Side-chain preferences of a nanobody modelled against a CinA family protein

The target, a CinA family protein from Corynebacterium or possibly one domain of it, has the sequence: MISREAVTAMVEGVCRLTGAEPAVAVSGSAGPHEQEGQPAGTVWIAVSVDHRVRSEKKHCDGEPEEVLVATEKRALEFLVEEMEREARQ

The starting binder is a 120-residue nanobody: QVQLQESGGGLVQAGGSLRLSCAASGSISSAILSGWYRQAPGKQRELVAHSTIFGDERYADSVKGRFTISRDNAKNTVYLQMNSLKPEDTAVYYCNAYYLDRSGIARRYWGQGTQVTVSS

This is the structural model for those sequences.
């Protein structure tokens, strides 16, 4: 399931099961072929910080390994951005 | 599991400098967010500075231009260089770091704190 709704459910699910935040979840197609009608390199990322869920769609260019690396980097960036926003004075 | 240990606190005259260190131990990657907080007697703990794994830095207004956060990922250590110290900087300073686990949870850890006392 490569969608906003799917990745949102994933991050909400891990928070509910663990009782813990902040959290991040990803869903997507690393390729080399499209999946679920989505081009290779299509990913969704959701983060949950302070009981607020945000999500975004990203296209990552390259081979499957490059897509995985780029996805991990963007997921960390997104999570950290939201953590900093909630930590503001 | 991660353990954080602060060092470098102490007594210093106003206008002086101190460098705090926060060493992380345990088998873990680099922290995704590291920071320094402080708490003076009778006050709430407040953010002093933090740094992300990507090198972005943020400072409390009261310390901008005087304090510098830095990190050495190879040593799993975060530093706070404190210059032009004022009596108002007197507090227990705590380091804080988040590490991302394999389940996608950012786990938070605190050190036990180090006392900084600035005399006039």

Numbering is sequential along each chain and follows no antibody scheme. The site joins a helical face of the target (L76, E77, L79, V80, M83, E84, A87 and R88) to a loop and strand running from A20 to V24, with the helical residues V14 and T18 nearby. In the starting design, CDR1 and CDR2 lie against the helical face, while CDR3 forms backbone hydrogen bonds with the loop and strand. All structures and binding effects described here are computed rather than measured. Each mutant is made from, and compared with, the best design so far, called the incumbent.

R58Y, in CDR2, greatly increases predicted affinity. Both side chains rest against target R88, but tyrosine does so without bringing two positive charges together, which may explain the gain. Elsewhere, binder I32 reaches target L76 and framework residue L47 reaches target A87, while binder L100 loses its packing with target V24. This mutant becomes the incumbent.

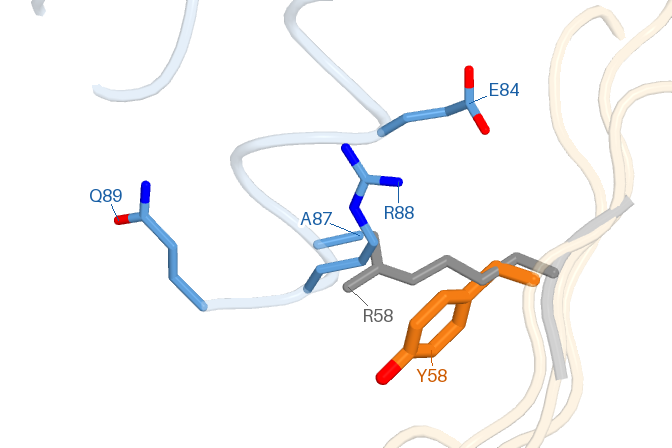
R58Y, with the old side chain in gray, the new one in orange, and target E84, A87, R88 and Q89 in blue. In every panel, a dashed line is a polar contact in that particular model; some don't hold up in repeat predictions, and the text doesn't count them.

Y58N has a negative predicted effect. Asparagine forms a hydrogen bond with target E84 but gives up the contact with target R88. A small polar group seems a poor exchange for the broad surface of the ring, and Y58 stays.

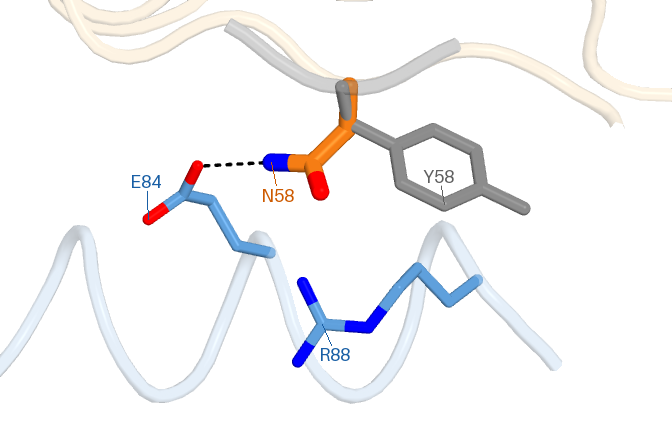
Y58N beside target E84 and R88.

The CDR3 edit S103D leaves predicted affinity about the same. Serine and aspartate alike only graze target V14 and V24, so the added charge probably has little to act on. The edit is not carried forward.

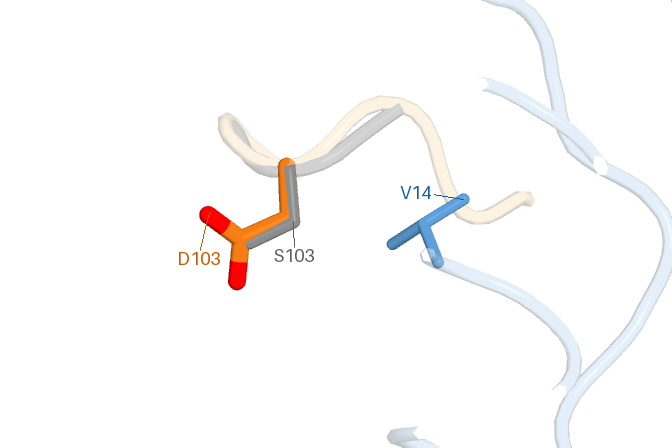
S103D with target V14.

With Y58E, predicted affinity decreases. Glutamate makes a salt bridge to target R88, but it also sits near the similarly charged target E84, and binder H50 loses its hydrogen bond to that residue. With an acid and a base this close together on the target, attracting one apparently means repelling the other. The incumbent keeps its tyrosine.

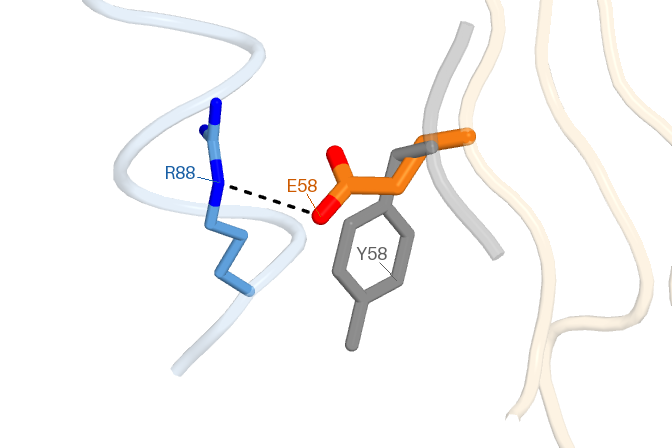
Y58E next to target R88.

F54L, in CDR2, has a large negative predicted effect. Phenylalanine spans target L76, E77 and V80, whereas leucine retains only the latter two. Binder I53 picks up the contact with L76, but binder L47 parts from target A87. The smaller side chain probably covers this stretch of helix less well than a flat ring, and the edit is dropped.

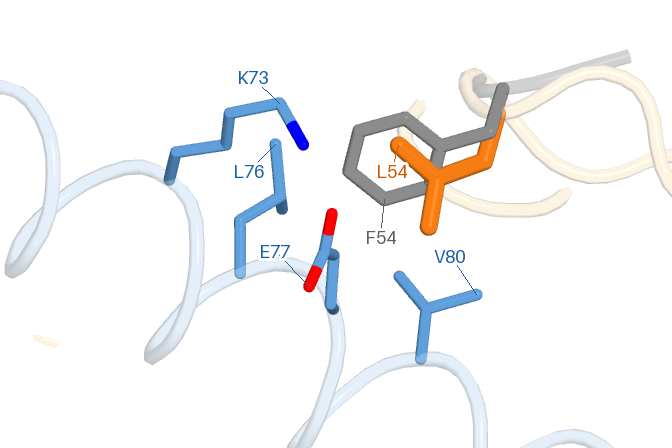
F54L among target K73, L76, E77 and V80.

Predicted affinity decreases sharply with the CDR1 edit L33I. Leucine lies against target M83, while isoleucine finds no lasting contact. The binder shifts, separating its Y98 from target P22 and its I105 from target A23. Since the two side chains are isomers, the likely cause is shape: isoleucine branches closer to the backbone. L33 is retained.

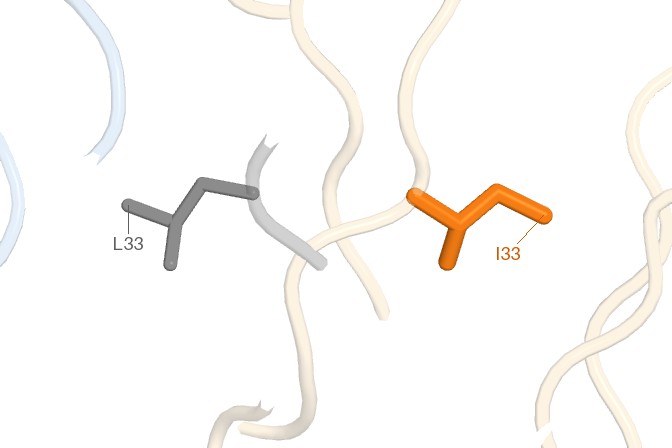
L33I, with the old binder laid onto the new pose and no target residue close enough to be drawn.

I105Q, in CDR3, decreases predicted affinity. Isoleucine sits in a nonpolar patch formed by target V14, A20 and A23. Glutamine keeps A20 and both touches and hydrogen-bonds to target T18, but leaves V14 and A23. The new polar interaction does not appear to repay the lost hydrophobic contact, and the incumbent stands.

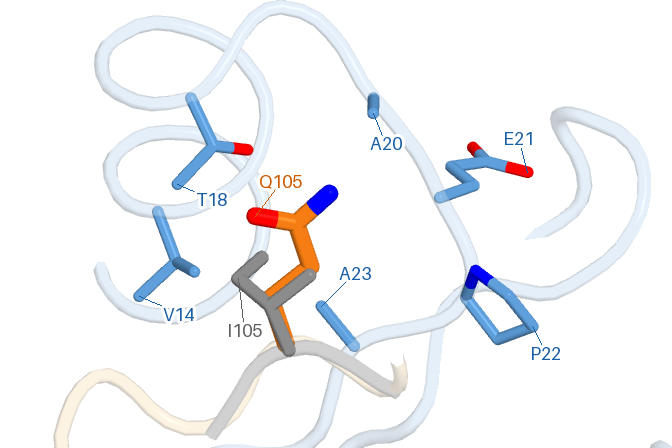
I105Q with target V14, T18 and A20 to A23.

For D56H, in CDR2, the predicted effect is positive. Aspartate holds a negative charge close to target E84, whereas histidine rests against that glutamate and forms a hydrogen bond with it. The gain plausibly comes from replacing a repulsion with an attraction. The new incumbent carries R58Y and D56H.

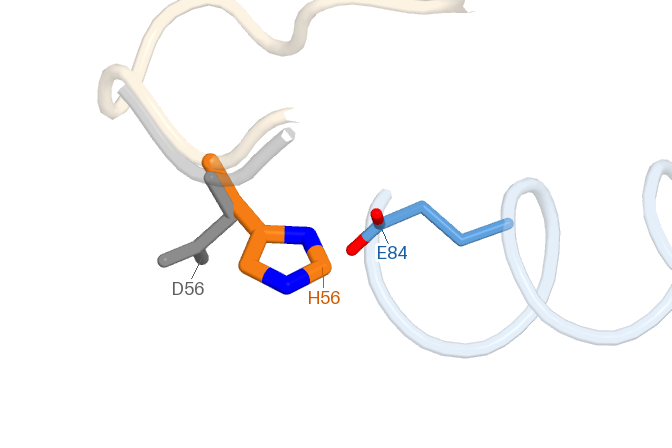
D56H beside target E84.

F54I decreases predicted affinity. Like leucine at this position, isoleucine keeps target E77 and V80 but fails to reach L76, and binder I105 also loses target A23. Both aliphatic replacements give up the same contact, which suggests that position 54 needs reach as well as hydrophobicity. The edit is not kept.

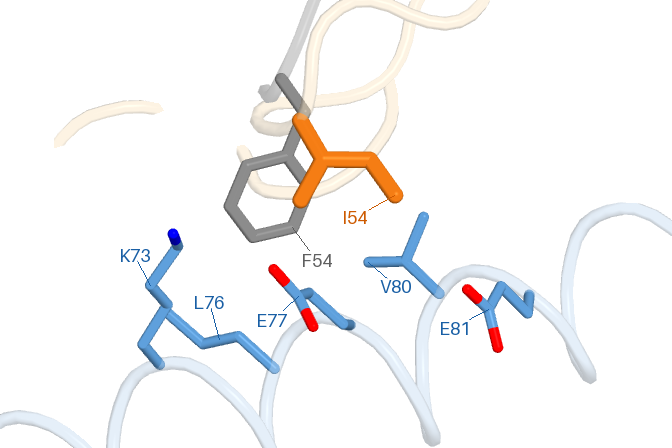
F54I among target K73, L76, E77, V80 and E81.

The triple mutant F54G/G104S/R107G has a strongly negative predicted effect. Glycine at 54 removes the ring's contacts with target L76, E77 and V80, and glycine at 107 ends a faint contact with target T18 and A20. Binder S104 preserves the backbone hydrogen bond to target V24. The pose changes, with binder I32 leaving target V80 and M83 and binder T52 leaving V80. Loss of the ring is a likely contributor, although the edits cannot be separated here. None is adopted.

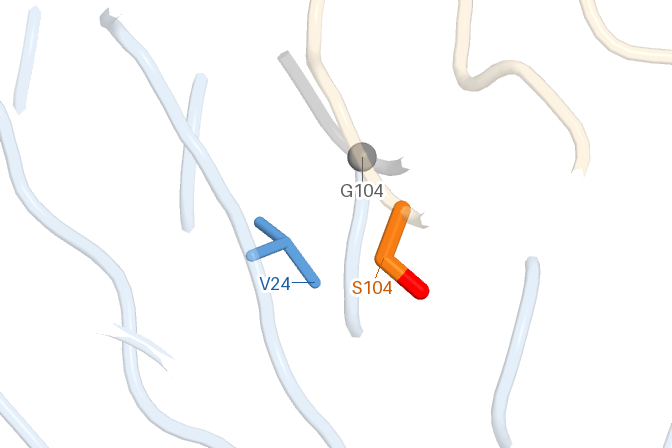
The G104S edit of the triple mutant, with target V24.

T52Y, in CDR2, brings a large decrease in predicted affinity. Tyrosine touches target V80 and E84 just as threonine does, but the surrounding interface thins: binder I32 loses target M83, binder L47 loses target A87, and binder F54 loses target V80. The bulky ring may hold its neighbours away from the helix. The incumbent is unchanged.

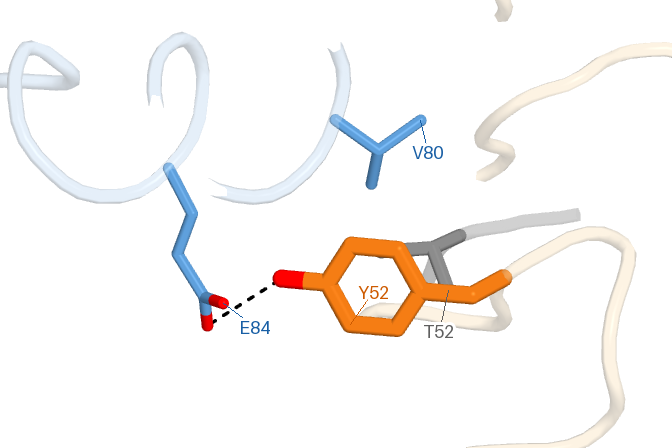
T52Y against target V80 and E84.

With T52N/F54W/S103G, predicted affinity increases. Binder N52 stays against target V80 and forms a hydrogen bond with target E84. Binder W54 covers target L76, E77 and V80 with a larger ring system, while G103, like the serine it replaces, only skims target V14 and V24. Nearby, binder L33 gains contact with E84, and binder H50 moves its hydrogen bond from E84 to target R88, which it now also lies against. The contacts point toward the CDR2 edits, but the gain can be assigned only to the set. All three enter the incumbent.

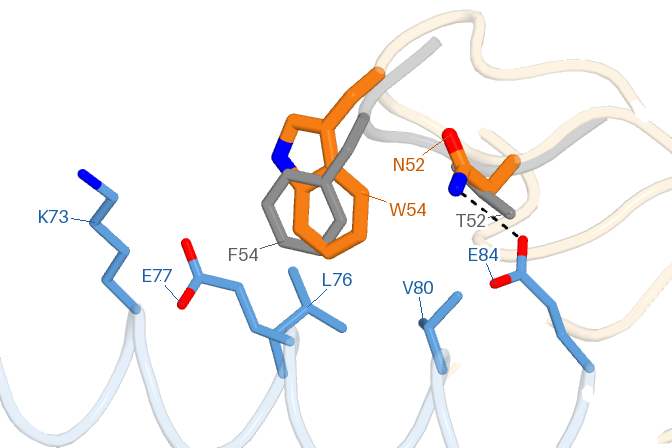
F54W and T52N with target K73, L76, E77, V80 and E84.

The predicted effect of L33E is strongly negative. Leucine touches target M83 and E84 in the incumbent, but the mutant cannot be placed reliably on the target, so its contacts are unknown. A carboxylate would presumably be ill suited between a nonpolar methionine and another acid. Leucine stays.

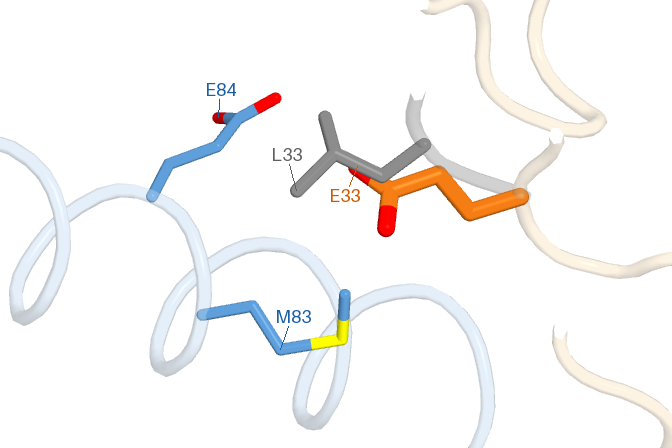
L33E with target M83 and E84.

G104V/A106L/R107K, all in CDR3, greatly decreases predicted affinity. The backbone hydrogen bonds from binder position 104 to target V24 and from 106 to target P22 both disappear, although L106 adds target L79 to its contacts with P22 and M83. Binder K107 lacks the arginine's slight contact with target A20, binder I105 leaves target V14, and binder H50 no longer packs against target R88. The larger side chains at 104 and 106 may push the two backbones apart. The mutant is set aside.

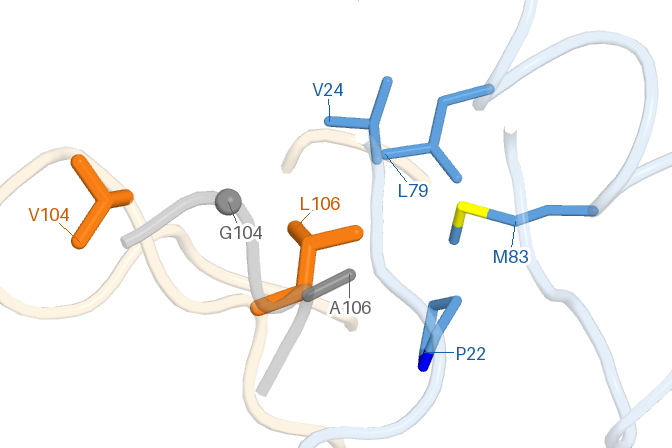
A106L and G104V with target P22, V24, L79 and M83.

Predicted affinity decreases steeply with W54L. Of the tryptophan's target partners, L76, E77 and V80, leucine keeps only E77. Binder I53 again takes up L76, and binder H50 loses its packing with target R88. This single edit reinforces the inference that the helix favors a broad aromatic surface here, and W54 remains.

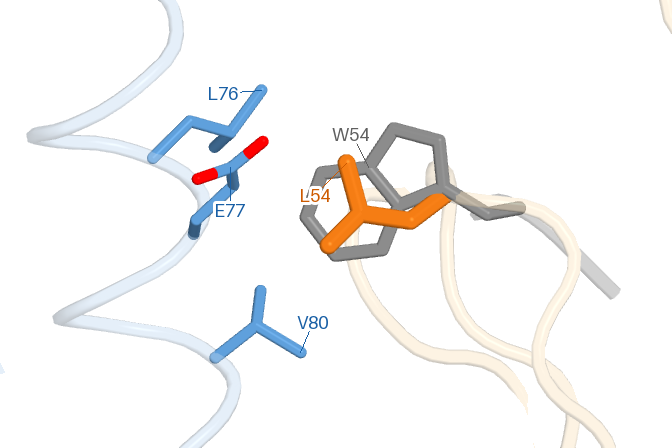
W54L beside target L76, E77 and V80.

L33F/L100F/A106L has a large negative predicted effect. Binder F33 adds target A87 to M83 and E84, and F100 remains marginal, brushing target L76 and L79. Binder L106 again reaches L79 while losing its backbone hydrogen bond to target P22. The bond from binder G104 to target V24 also goes, even though the glycine is unedited. Binder I32 leaves target V80, and I105 trades target V14 for T18. A106L is common to both mutants that lose this pair of bonds, making it a suspect, but it is never tested alone. The incumbent holds.

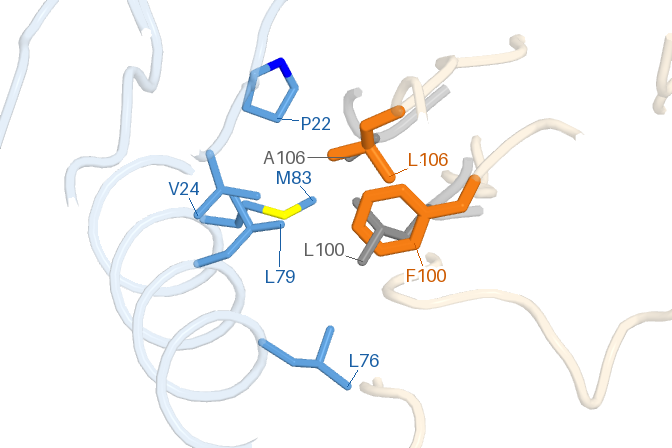
A106L and L100F with target P22, V24, L76, L79 and M83.

For S34M/W54F/Y58N, predicted affinity decreases. Position 34, in CDR1, has no stable target contact with either side chain. Binder F54 keeps target L76 and E77 but not V80, and N58 again exchanges contact with target R88 for a hydrogen bond to E84. Binder L47 and H50 also let go of R88, while L100 gains packing with target V24. The result agrees with that of Y58N alone, though the other edits may contribute. None is carried forward.

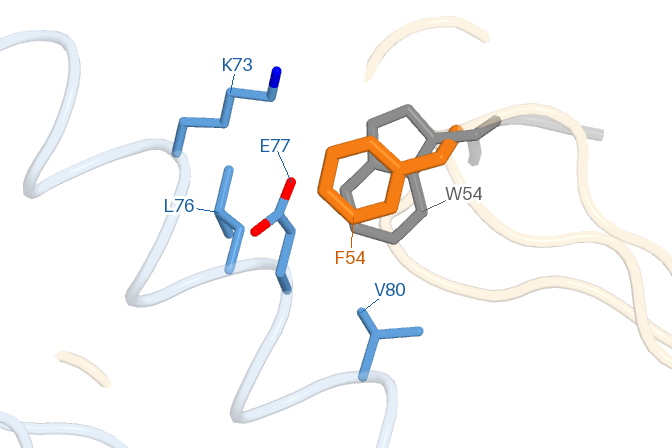
The W54F edit of the triple mutant, with target K73, L76, E77 and V80.

I105W has a negative predicted effect. In the incumbent, isoleucine lies against target V14, and tryptophan extends this to target T18, A20 and A23, while binder A106 loses target M83. The large ring may disturb the seating of CDR3, but the contacts do not clearly explain the decrease. I105 is retained.

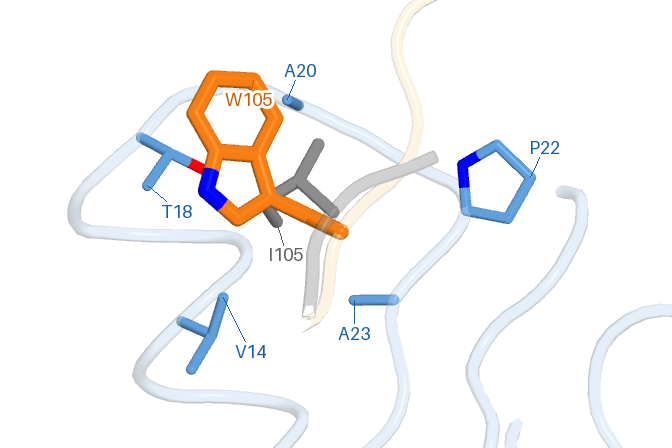
I105W among target V14, T18, A20, P22 and A23.

The best design overall carries T52N/F54W/D56H/R58Y/S103G, with a confidently modelled interface and a predicted affinity far above that of the start. Its sequence is: QVQLQESGGGLVQAGGSLRLSCAASGSISSAILSGWYRQAPGKQRELVAHSNIWGHEYYADSVKGRFTISRDNAKNTVYLQMNSLKPEDTAVYYCNAYYLDRGGIARRYWGQGTQVTVSS

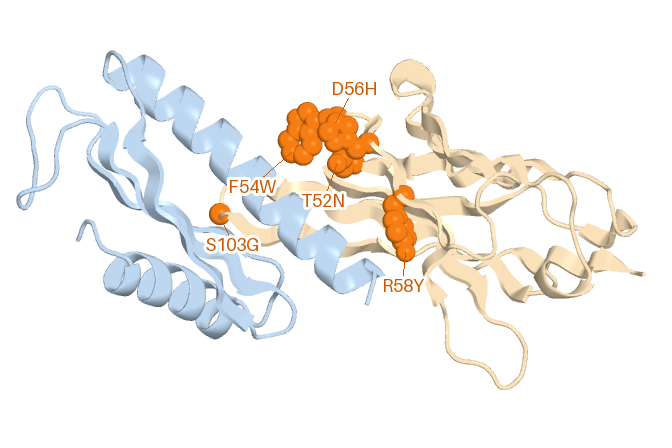
The final complex, with the target in pale blue, the binder in pale orange, and side chains that differ from the start as orange spheres.

Along the target helix, the predictions favor aromatic residues at two binder positions. Position 54 needs a ring across target L76, E77 and V80, tryptophan in the best design, and position 58 does best with tyrosine against target R88. Around target E84, they favor histidine over aspartate at binder position 56 and a compact polar residue, asparagine or threonine, at 52. Leucine is preferred at binder position 33, against target M83. The unedited binder residues I32 and Y98 also cover M83, while L47 and H50 engage R88.

Along the target loop and strand, the predictions favor keeping binder G104 and A106 small, with their backbone hydrogen bonds to target V24 and P22 intact, and keeping isoleucine at 105 against target V14. Binder position 103 appears tolerant. They disfavor acidic side chains near target E84, aliphatic replacements at binder position 54, branching close to the backbone at 33, bulk at 52, and glutamine or tryptophan at 105. Enlarging 106 is probably also best avoided, since the extra side-chain contact comes in mutants that lose the backbone pairing.